# Designing a helical minibinder against V/A-type ATPase subunit F

A largely hydrophobic site poses a problem of shape. Nonpolar side chains offer plenty of surface to bury, but a binder has to fit them closely without stranding polar groups away from water. This site, on subunit F of a V/A-type H+-transporting ATPase from Lactobacillales, spreads leucines, isoleucines, methionines and a tryptophan across helices, strands and loops.

Target sequence: MKQYVLTENLDTLTGMRLAGVDGTLITEDVDFSDVFAKVIEQSEIGLVLISPKLIEKNQDLINEVRFNRSTPLITSALGPDEWQKQDDTLSATIQQAIGIQL

The starting binder had 83 residues and four helices: SPLAIEAIVNLADMLVSTDDLSPEARKKADRLQASVDAYLKGGGKDAKSKFSLYDALEAVRKSPELAPLAFHSFQLIAAYANN

Predicted structure:
């Protein structure tokens, strides 16, 4: 299973590529719905991370896929501020990932 | 989750391959890599290696120098662990 990131922020794209996640930079010249449709058609992509602003702007399109398909999973590509707000749960998530029972 | 463990392995590999880390950050990256190796050698079943891996991951996550480098890797780990 592969991952893919859709973001308007070059720092996010660069950071995801360091983590082994390919992606597309969404500029004003890029039609989000065309890119999104092409990504959704790729069956090897099981996880799509999308910047919160792009999710907000394209809620209807994204929700159509989210509610009508089992794959891909769609989640937020969070910035540092949004990520820090989740700090309390991340420790438990890491424990779960490793197989440490709570 | 096998996918979450793969993301952890990739994080360790990326950090140990990073140039220009301070001695403190390199020690944490090396510790993470060693903890991953021990975890895999135990087949994910050894309690000591599980807690050592957890501690090493937390040290990276909370490191001011390493956290920005590992930020997106932790998003992937969390995404896979929650699915």
């Amino acid at each position: 299973m592969k991952q893919y990131v859709l973001t308007e922020n070059l720092d996010t794209l660069t950071g995801m590529r360091l983590a082994g996640v390919d992606g597309t930079l969404i500029t004003e010249d890029v039609d989000f719905s065309d890119v999104f449709a092409k990504v959704i058609e790729q069956s090897e992509i099981g996880l799509v991370l999308i910047s919160p602003k792009l999710i907000e702007k394209n809620q209807d399109l994204i929700n159509e896929v989210r509610f009508n398909r089992s794959t891909p999973l769609i989640t937020s590509a969070l910035g540092p501020d949004e990520w820090q707000k989740q700090d309390d749960t991340l420790s438990a998530t890491i424990q779960q990932a490793i197989g440490i029972q709570l | 989750s096998p996918l979450a463990i793969e993301a952890i392995v990739n994080l360790a590999d990326m950090l140990v391959s990073t140039d220009d880390l301070s001695p403190e950050a390199r020690k944490k990256a090396d510790r993470l890599q060693a903890s991953v190796d021990a975890y895999l050698k135990g087949g994910g079943k050894d309690a000591k290696s599980k807690f050592s891996l957890y501690d090493a991951l937390e040290a990276v996550r909370k490191s001011p120098e390493l956290a920005p480098l590992a930020f997106h890797s932790f998003q992937l780990i969390a995404a896979y662990a929650n699915n």

All structures and outcomes here were computed, with the effect of each sequence change inferred from how a prediction model rated the interface. Edits always refer to the binder, and each design was built on and compared with the best so far, called the working design.

## 1. H72F, I77Q, A78L

With H72F, I77Q and A78L, predicted affinity decreased. Binder H72 had rested against target G15 and M16, while I77 and A78, also on helix 4, only skimmed the target's C-terminal region. The variant could not be placed reliably, so crowding by the larger side chains is only a guess. The starting sequence remained the working design.

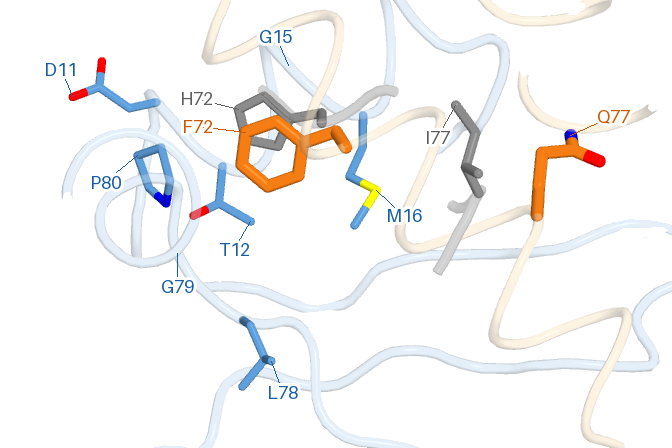
H72F and I77Q near target G15, M16 and L78, with old side chains in gray, new ones in orange and target residues in blue. Throughout, dashed lines are the polar contacts of just the one model drawn; the text counts only contacts that most of the models share.

## 2. I8T, R61Y, Q75E

Predicted affinity decreased with I8T, R61Y and Q75E, and they were dropped. Binder I8 had grazed target I98, R61 had formed a salt bridge with target D87, and Q75 had hydrogen-bonded to the backbone of target L78. Tyrosine cannot form that salt bridge, a possible cost, but the binding geometry was too uncertain to show what happened.

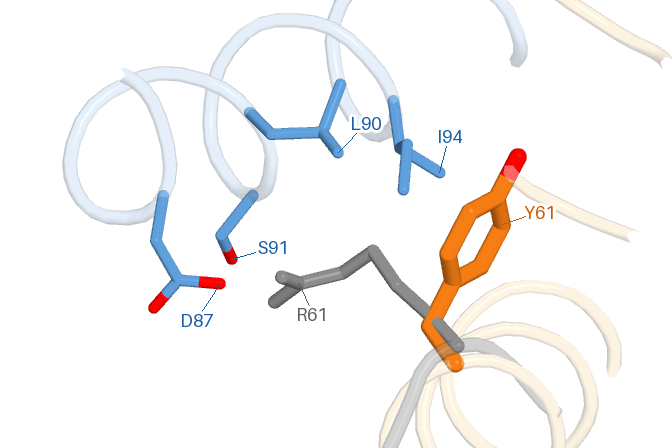
R61Y beside target D87, L90 and S91, with the variant laid onto the earlier design's pose.

## 3. F51E, A67G, H72G

F51E, A67G and H72G increased predicted affinity greatly. On helix 3, E51 kept only a trace of phenylalanine's contact with target I100, and position 67 stayed clear of the target. G72 merely brushed target G15 and M16, where histidine had pressed against them.

Its neighbours gained contacts: binder F71 reached target G15, and binder L76 reached target Q3 and M16. Removing the histidine may have let helix 4 settle closer, although that edit was not tested alone. All three edits entered the working design.

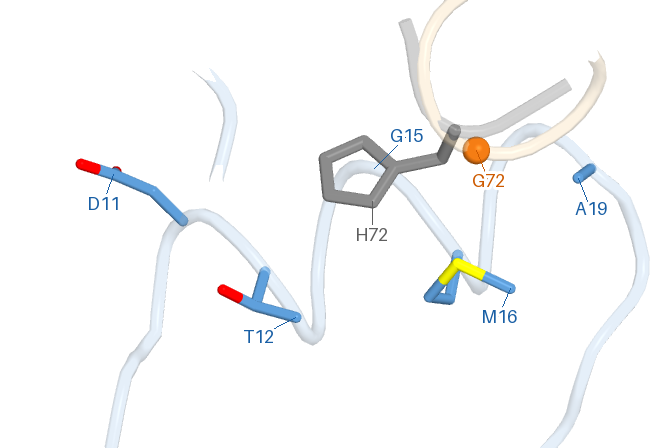
H72G facing target T12, G15, M16 and A19.

## 4. G72H, Q75T, N82R

Combining G72H, Q75T and N82R decreased predicted affinity sharply. The model found no trustworthy arrangement. Histidine put bulk back opposite target G15, and threonine may be too short for glutamine's hydrogen bond to target L78. Binder N82 had been only marginally involved, near target T93 and Q96. None was kept.

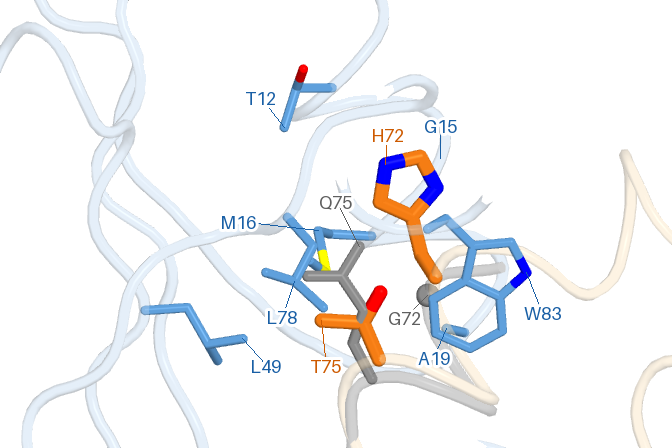
Q75T and G72H among target G15, M16, L78 and W83.

## 5. A34K, K50R, N83Q

After A34K, K50R and N83Q, predicted affinity was essentially unchanged. Position 34, on helix 2, made no lasting target contact. Like lysine, R50 hydrogen-bonded to the backbone of target G99 and lay along I100, while the terminal Q83 still met target L73. These similar side chains apparently did the same jobs, and the working design stood.

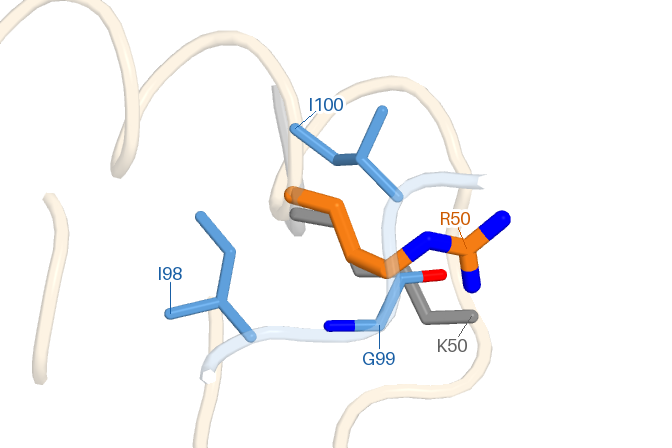
K50R alongside target I98, G99 and I100.

## 6. Y54F, F71W, N82S

Y54F, F71W and N82S brought a decrease in predicted affinity and were discarded. F54 preserved tyrosine's contacts with target S91, I94, Q95 and I100, and S82 remained peripheral. W71 picked up target T12 but lost target W83. The larger ring may have been unable to keep phenylalanine's aromatic pairing.

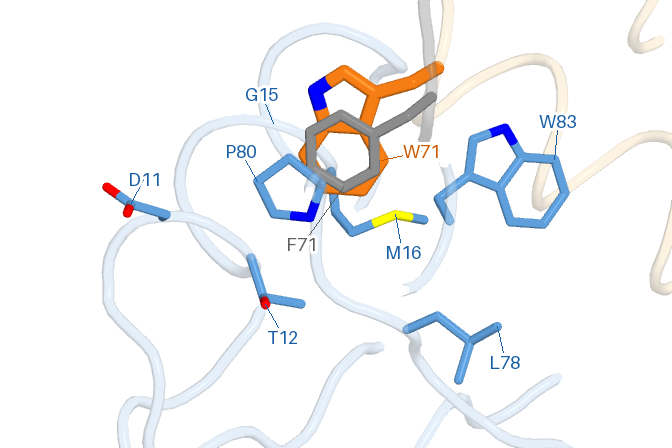
F71W near target T12, G15, P80 and W83.

## 7. E51N, S73L, F74H

A large decrease in predicted affinity followed E51N, S73L and F74H. N51 stayed at the fringe, and L73 made firmer contact with target A19 than serine had. H74 kept target W83 but lost I94, which also parted from binder Y54 and L57. A smaller, polar ring probably loosened this hydrophobic cluster. The working design was retained.

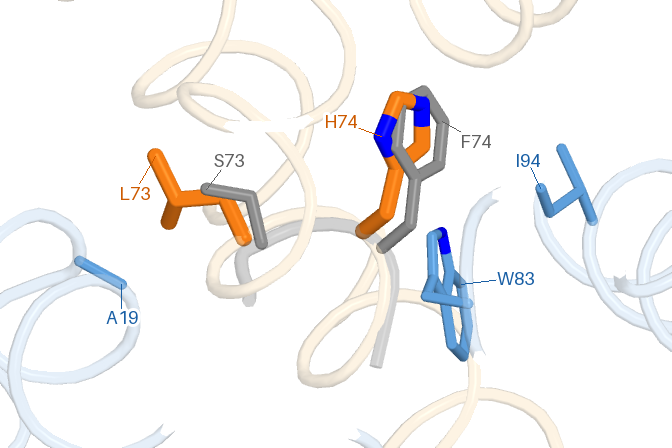
F74H and S73L with target A19, W83 and I94.

## 8. Y54H, Q75E, A79L

The design with Y54H, Q75E and A79L decreased in predicted affinity and was set aside. H54 hydrogen-bonded to target S91, while binder E58 and R61 lost their bonds to that serine. E75 retained the backbone bond to target L78, and L79 met target L49 and T75 where alanine had met L47. A charge at 75 and extra bulk at 79 may both sit poorly against this mostly nonpolar surface.

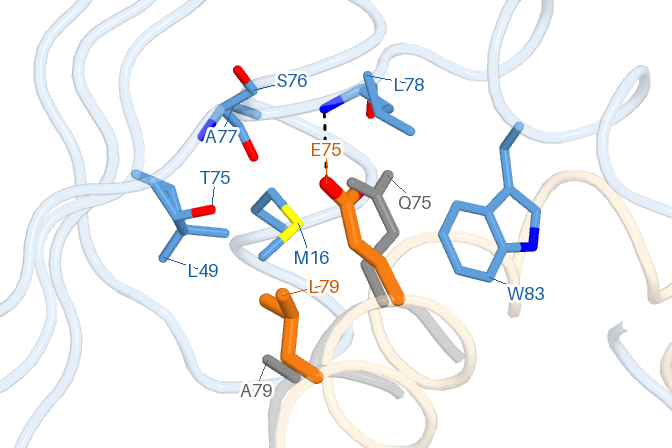
Q75E and A79L near target L49, T75, L78 and W83.

## 9. F74A, Q75S, Y80Q

Predicted affinity decreased steeply with F74A, Q75S and Y80Q. Binder F74 had bridged target W83 and I94, Q75 had reached target L78, and Y80 had covered target M1, Q3 and L47. Shrinking all three probably stripped helix 4 of much of its grip, though no dependable model of the complex emerged. The edits went no further.

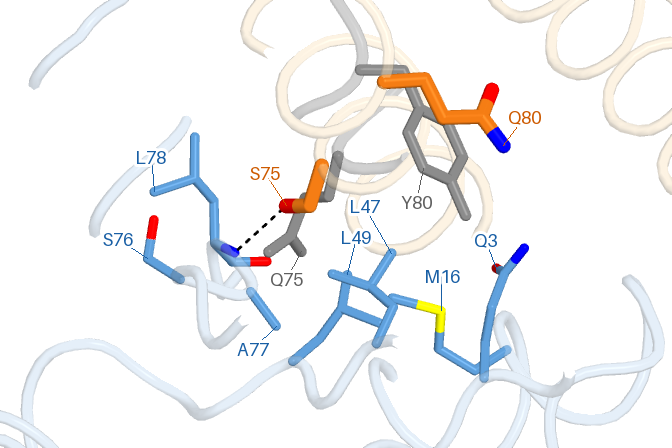
Q75S and Y80Q near target Q3, L47, L49 and L78.

## 10. Y39L, F71L, Y80E

Y39L, F71L and Y80E decreased predicted affinity substantially and were not adopted. Binder Y39 had rested on target I98 and hydrogen-bonded to its backbone, and leucine did neither. L71 held target P80 and W83 but gave up G15 and G79. E80 still hydrogen-bonded to target Q3 but no longer covered M1 or L47, suggesting that the bond cannot stand in for the ring.

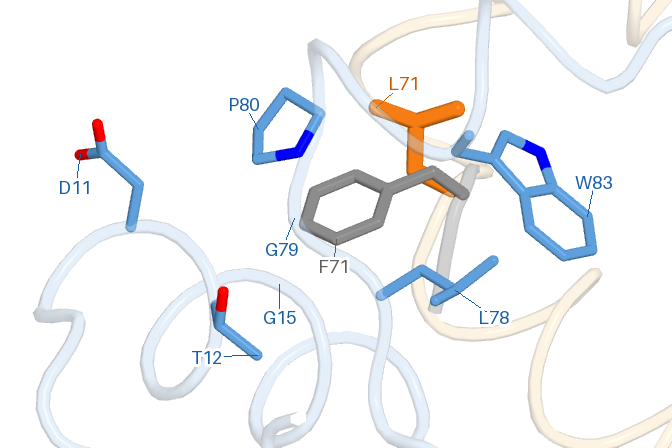
F71L among target G15, G79, P80 and W83.

## 11. L76N, A81E, N83R

With L76N, A81E and N83R came a large decrease in predicted affinity. N76 gained a hydrogen bond to target Q3 but surrendered leucine's contacts with target M16 and L49, probably a poor trade in a nonpolar pocket. E81 lost alanine's backbone bond to target Q96, and R83 left target L73. Binder A79 and Y80 also slipped off target L47. Nothing was carried forward.

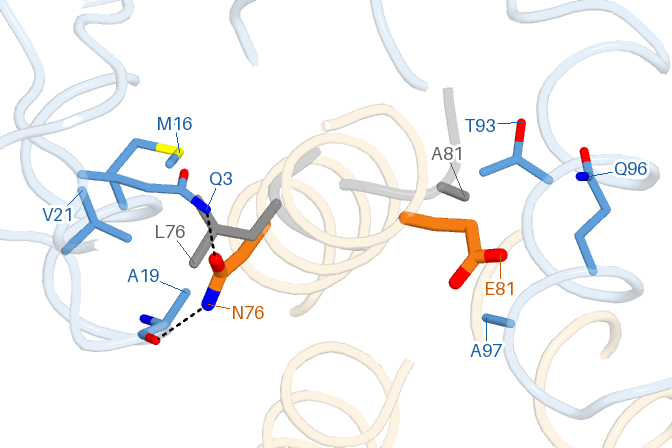
L76N and A81E near target Q3, M16, V21, Q96 and A97.

## 12. Y54S, F71L, L76K

Predicted affinity decreased markedly for Y54S, F71L and L76K, leaving the working design in place. S54 no longer reached target S91 or I94, and L71 again missed target G15 and G79. K76 hydrogen-bonded to the backbone of target A19 and kept V21, but abandoned Q3, M16 and L49. Lost hydrophobic burial is a likely explanation.

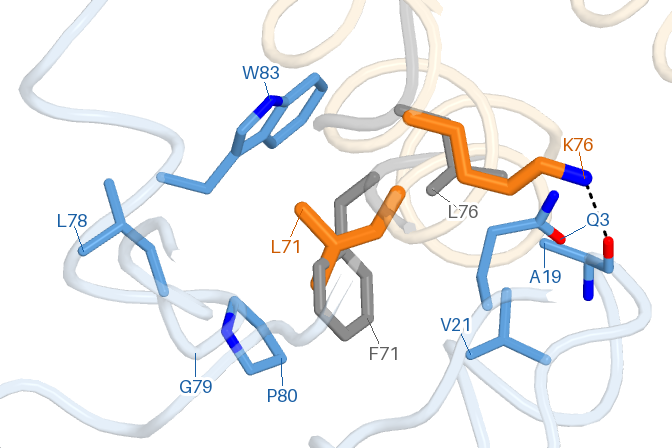
F71L and L76K with target A19, V21, P80 and W83.

## 13. T18R, A47P, K50R

T18R, A47P and K50R increased predicted affinity, and all three joined the working design. R18, in a binder loop, came into faint contact with target L18. P47 stayed off the target, and R50 repeated lysine's contacts with target G99 and I100.

These contacts do not explain the gain. K50R had already appeared in a neutral design, which hints at the other edits. Proline can stabilize the beginning of a helix, so P47 might have steadied helix 3.

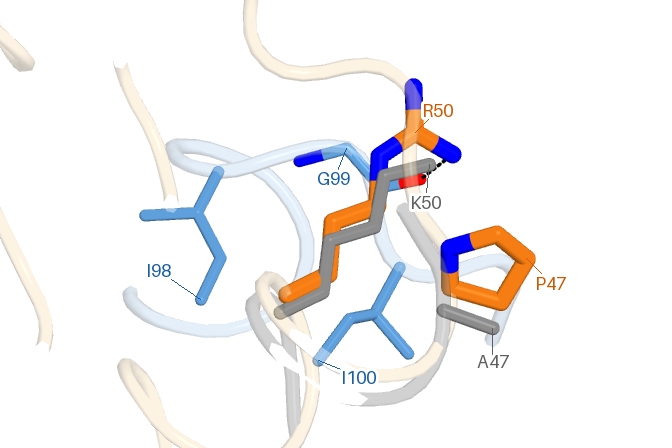
K50R and A47P, shown with target I98, G99 and I100.

## 14. Y54F, G72E, A78I

For Y54F, G72E and A78I, predicted affinity decreased greatly. F54 again matched tyrosine's contacts, and I78 pressed more firmly than alanine on target L90 and T93 and reached W83. E72 occupied the space by target G15 and M16, while binder F71 lost G15 and binder L76 lost M16. This reversal of gains from design 3 suggests that a large residue at 72 props helix 4 away. The edits were dropped.

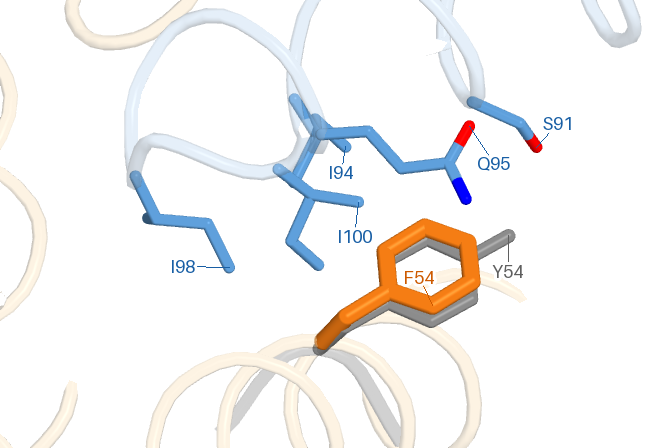
Y54F against target S91, I94, Q95 and I100.

## 15. Y54W, L76Y, N83R

Y54W, L76Y and N83R produced a steep decrease in predicted affinity and were not retained. Binder Y54 had fitted between target I94 and I100, L76 among target M16, V21 and L49, and N83 against target L73. The bigger replacements may have overfilled those spaces, but the variant's position was too doubtful to tell.

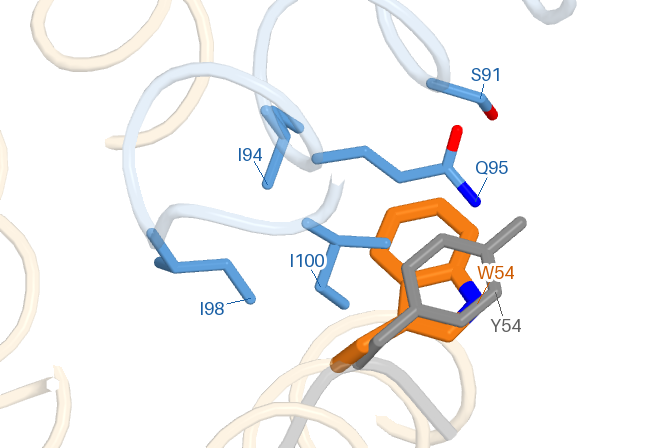
Y54W near target S91, I94, Q95 and I100.

## 16. R18M, Y39M, E58Y

Predicted affinity decreased heavily with R18M, Y39M and E58Y. Neither methionine held the target, ending the light touch on target L18 and tyrosine's bond to the I98 backbone. Y58 lost glutamate's hydrogen bond to target S91, and binder R61 lost its own. Losing these polar anchors plausibly contributed, and the working design stayed.

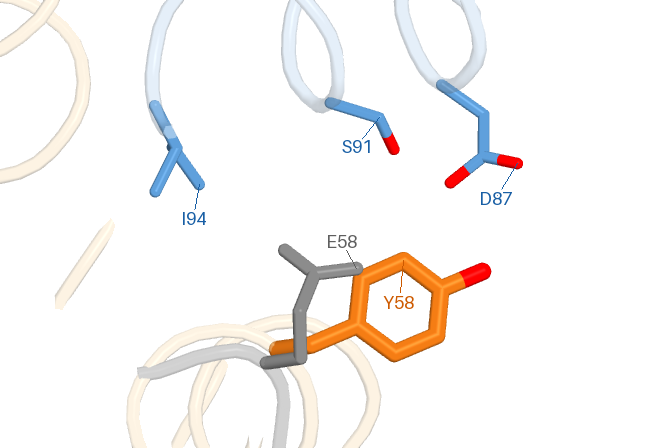
E58Y beside target D87, S91 and I94.

## 17. L57S, R61S, F71Y

L57S, R61S and F71Y decreased predicted affinity by a wide margin and were discarded. Y71 kept phenylalanine's contacts and added a hydrogen bond to the backbone of target D11. On helix 3, the serines still met target I94 and L90, but S61 lacked arginine's bond to target S91, and binder Y54 lost target I100. The shorter side chains may have supported that helix less well.

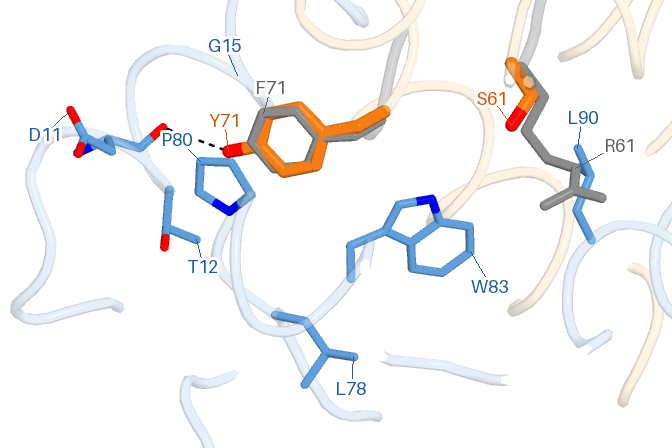
F71Y and R61S near target D11, G15, W83 and L90.

## What this target wants

Design 13 was best overall, with a confidently modelled interface and a large increase in predicted affinity over the start. It carried T18R, A47P, K50R, F51E, A67G and H72G.

Final sequence: SPLAIEAIVNLADMLVSRDDLSPEARKKADRLQASVDAYLKGGGKDPKSRESLYDALEAVRKSPELGPLAFGSFQLIAAYANN

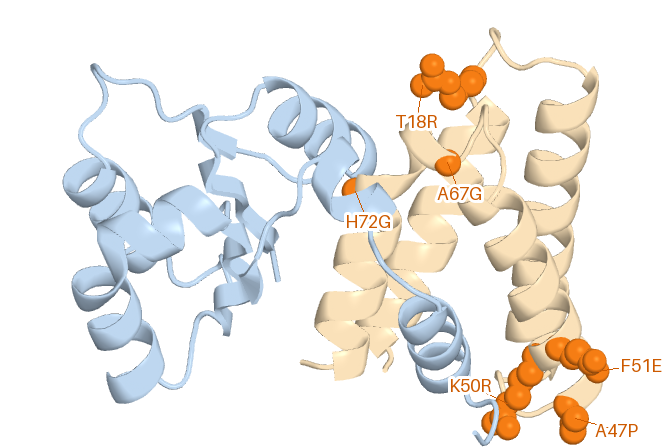
The final complex, with the target in pale blue, the binder in pale orange and side chains that differ from the start as orange spheres.

Because edits came in groups, preferences at single positions remain inferences. On binder helix 4, the predictions favor phenylalanines at 71 and 74 against target W83, leucine at 76 among target M16, V21 and L49, and tyrosine at 80 over target M1, Q3 and L47. They also favor neutral Q75 reaching the target L78 backbone, and glycine at 72, leaving room by target G15 and M16.

Along the target's C-terminal stretch, they favor binder Y54 and L57 against I94, binder Y39 bonding to the I98 backbone, and lysine or arginine at 50 bonding to the G99 backbone. Binder E58 and R61 supply hydrogen bonds to target S91.

The predictions argue against adding bulk at binder positions 72, 78 and 79, resizing the main hydrophobic side chains, or making them polar. New hydrogen bonds did not rescue designs that gave up close nonpolar contact.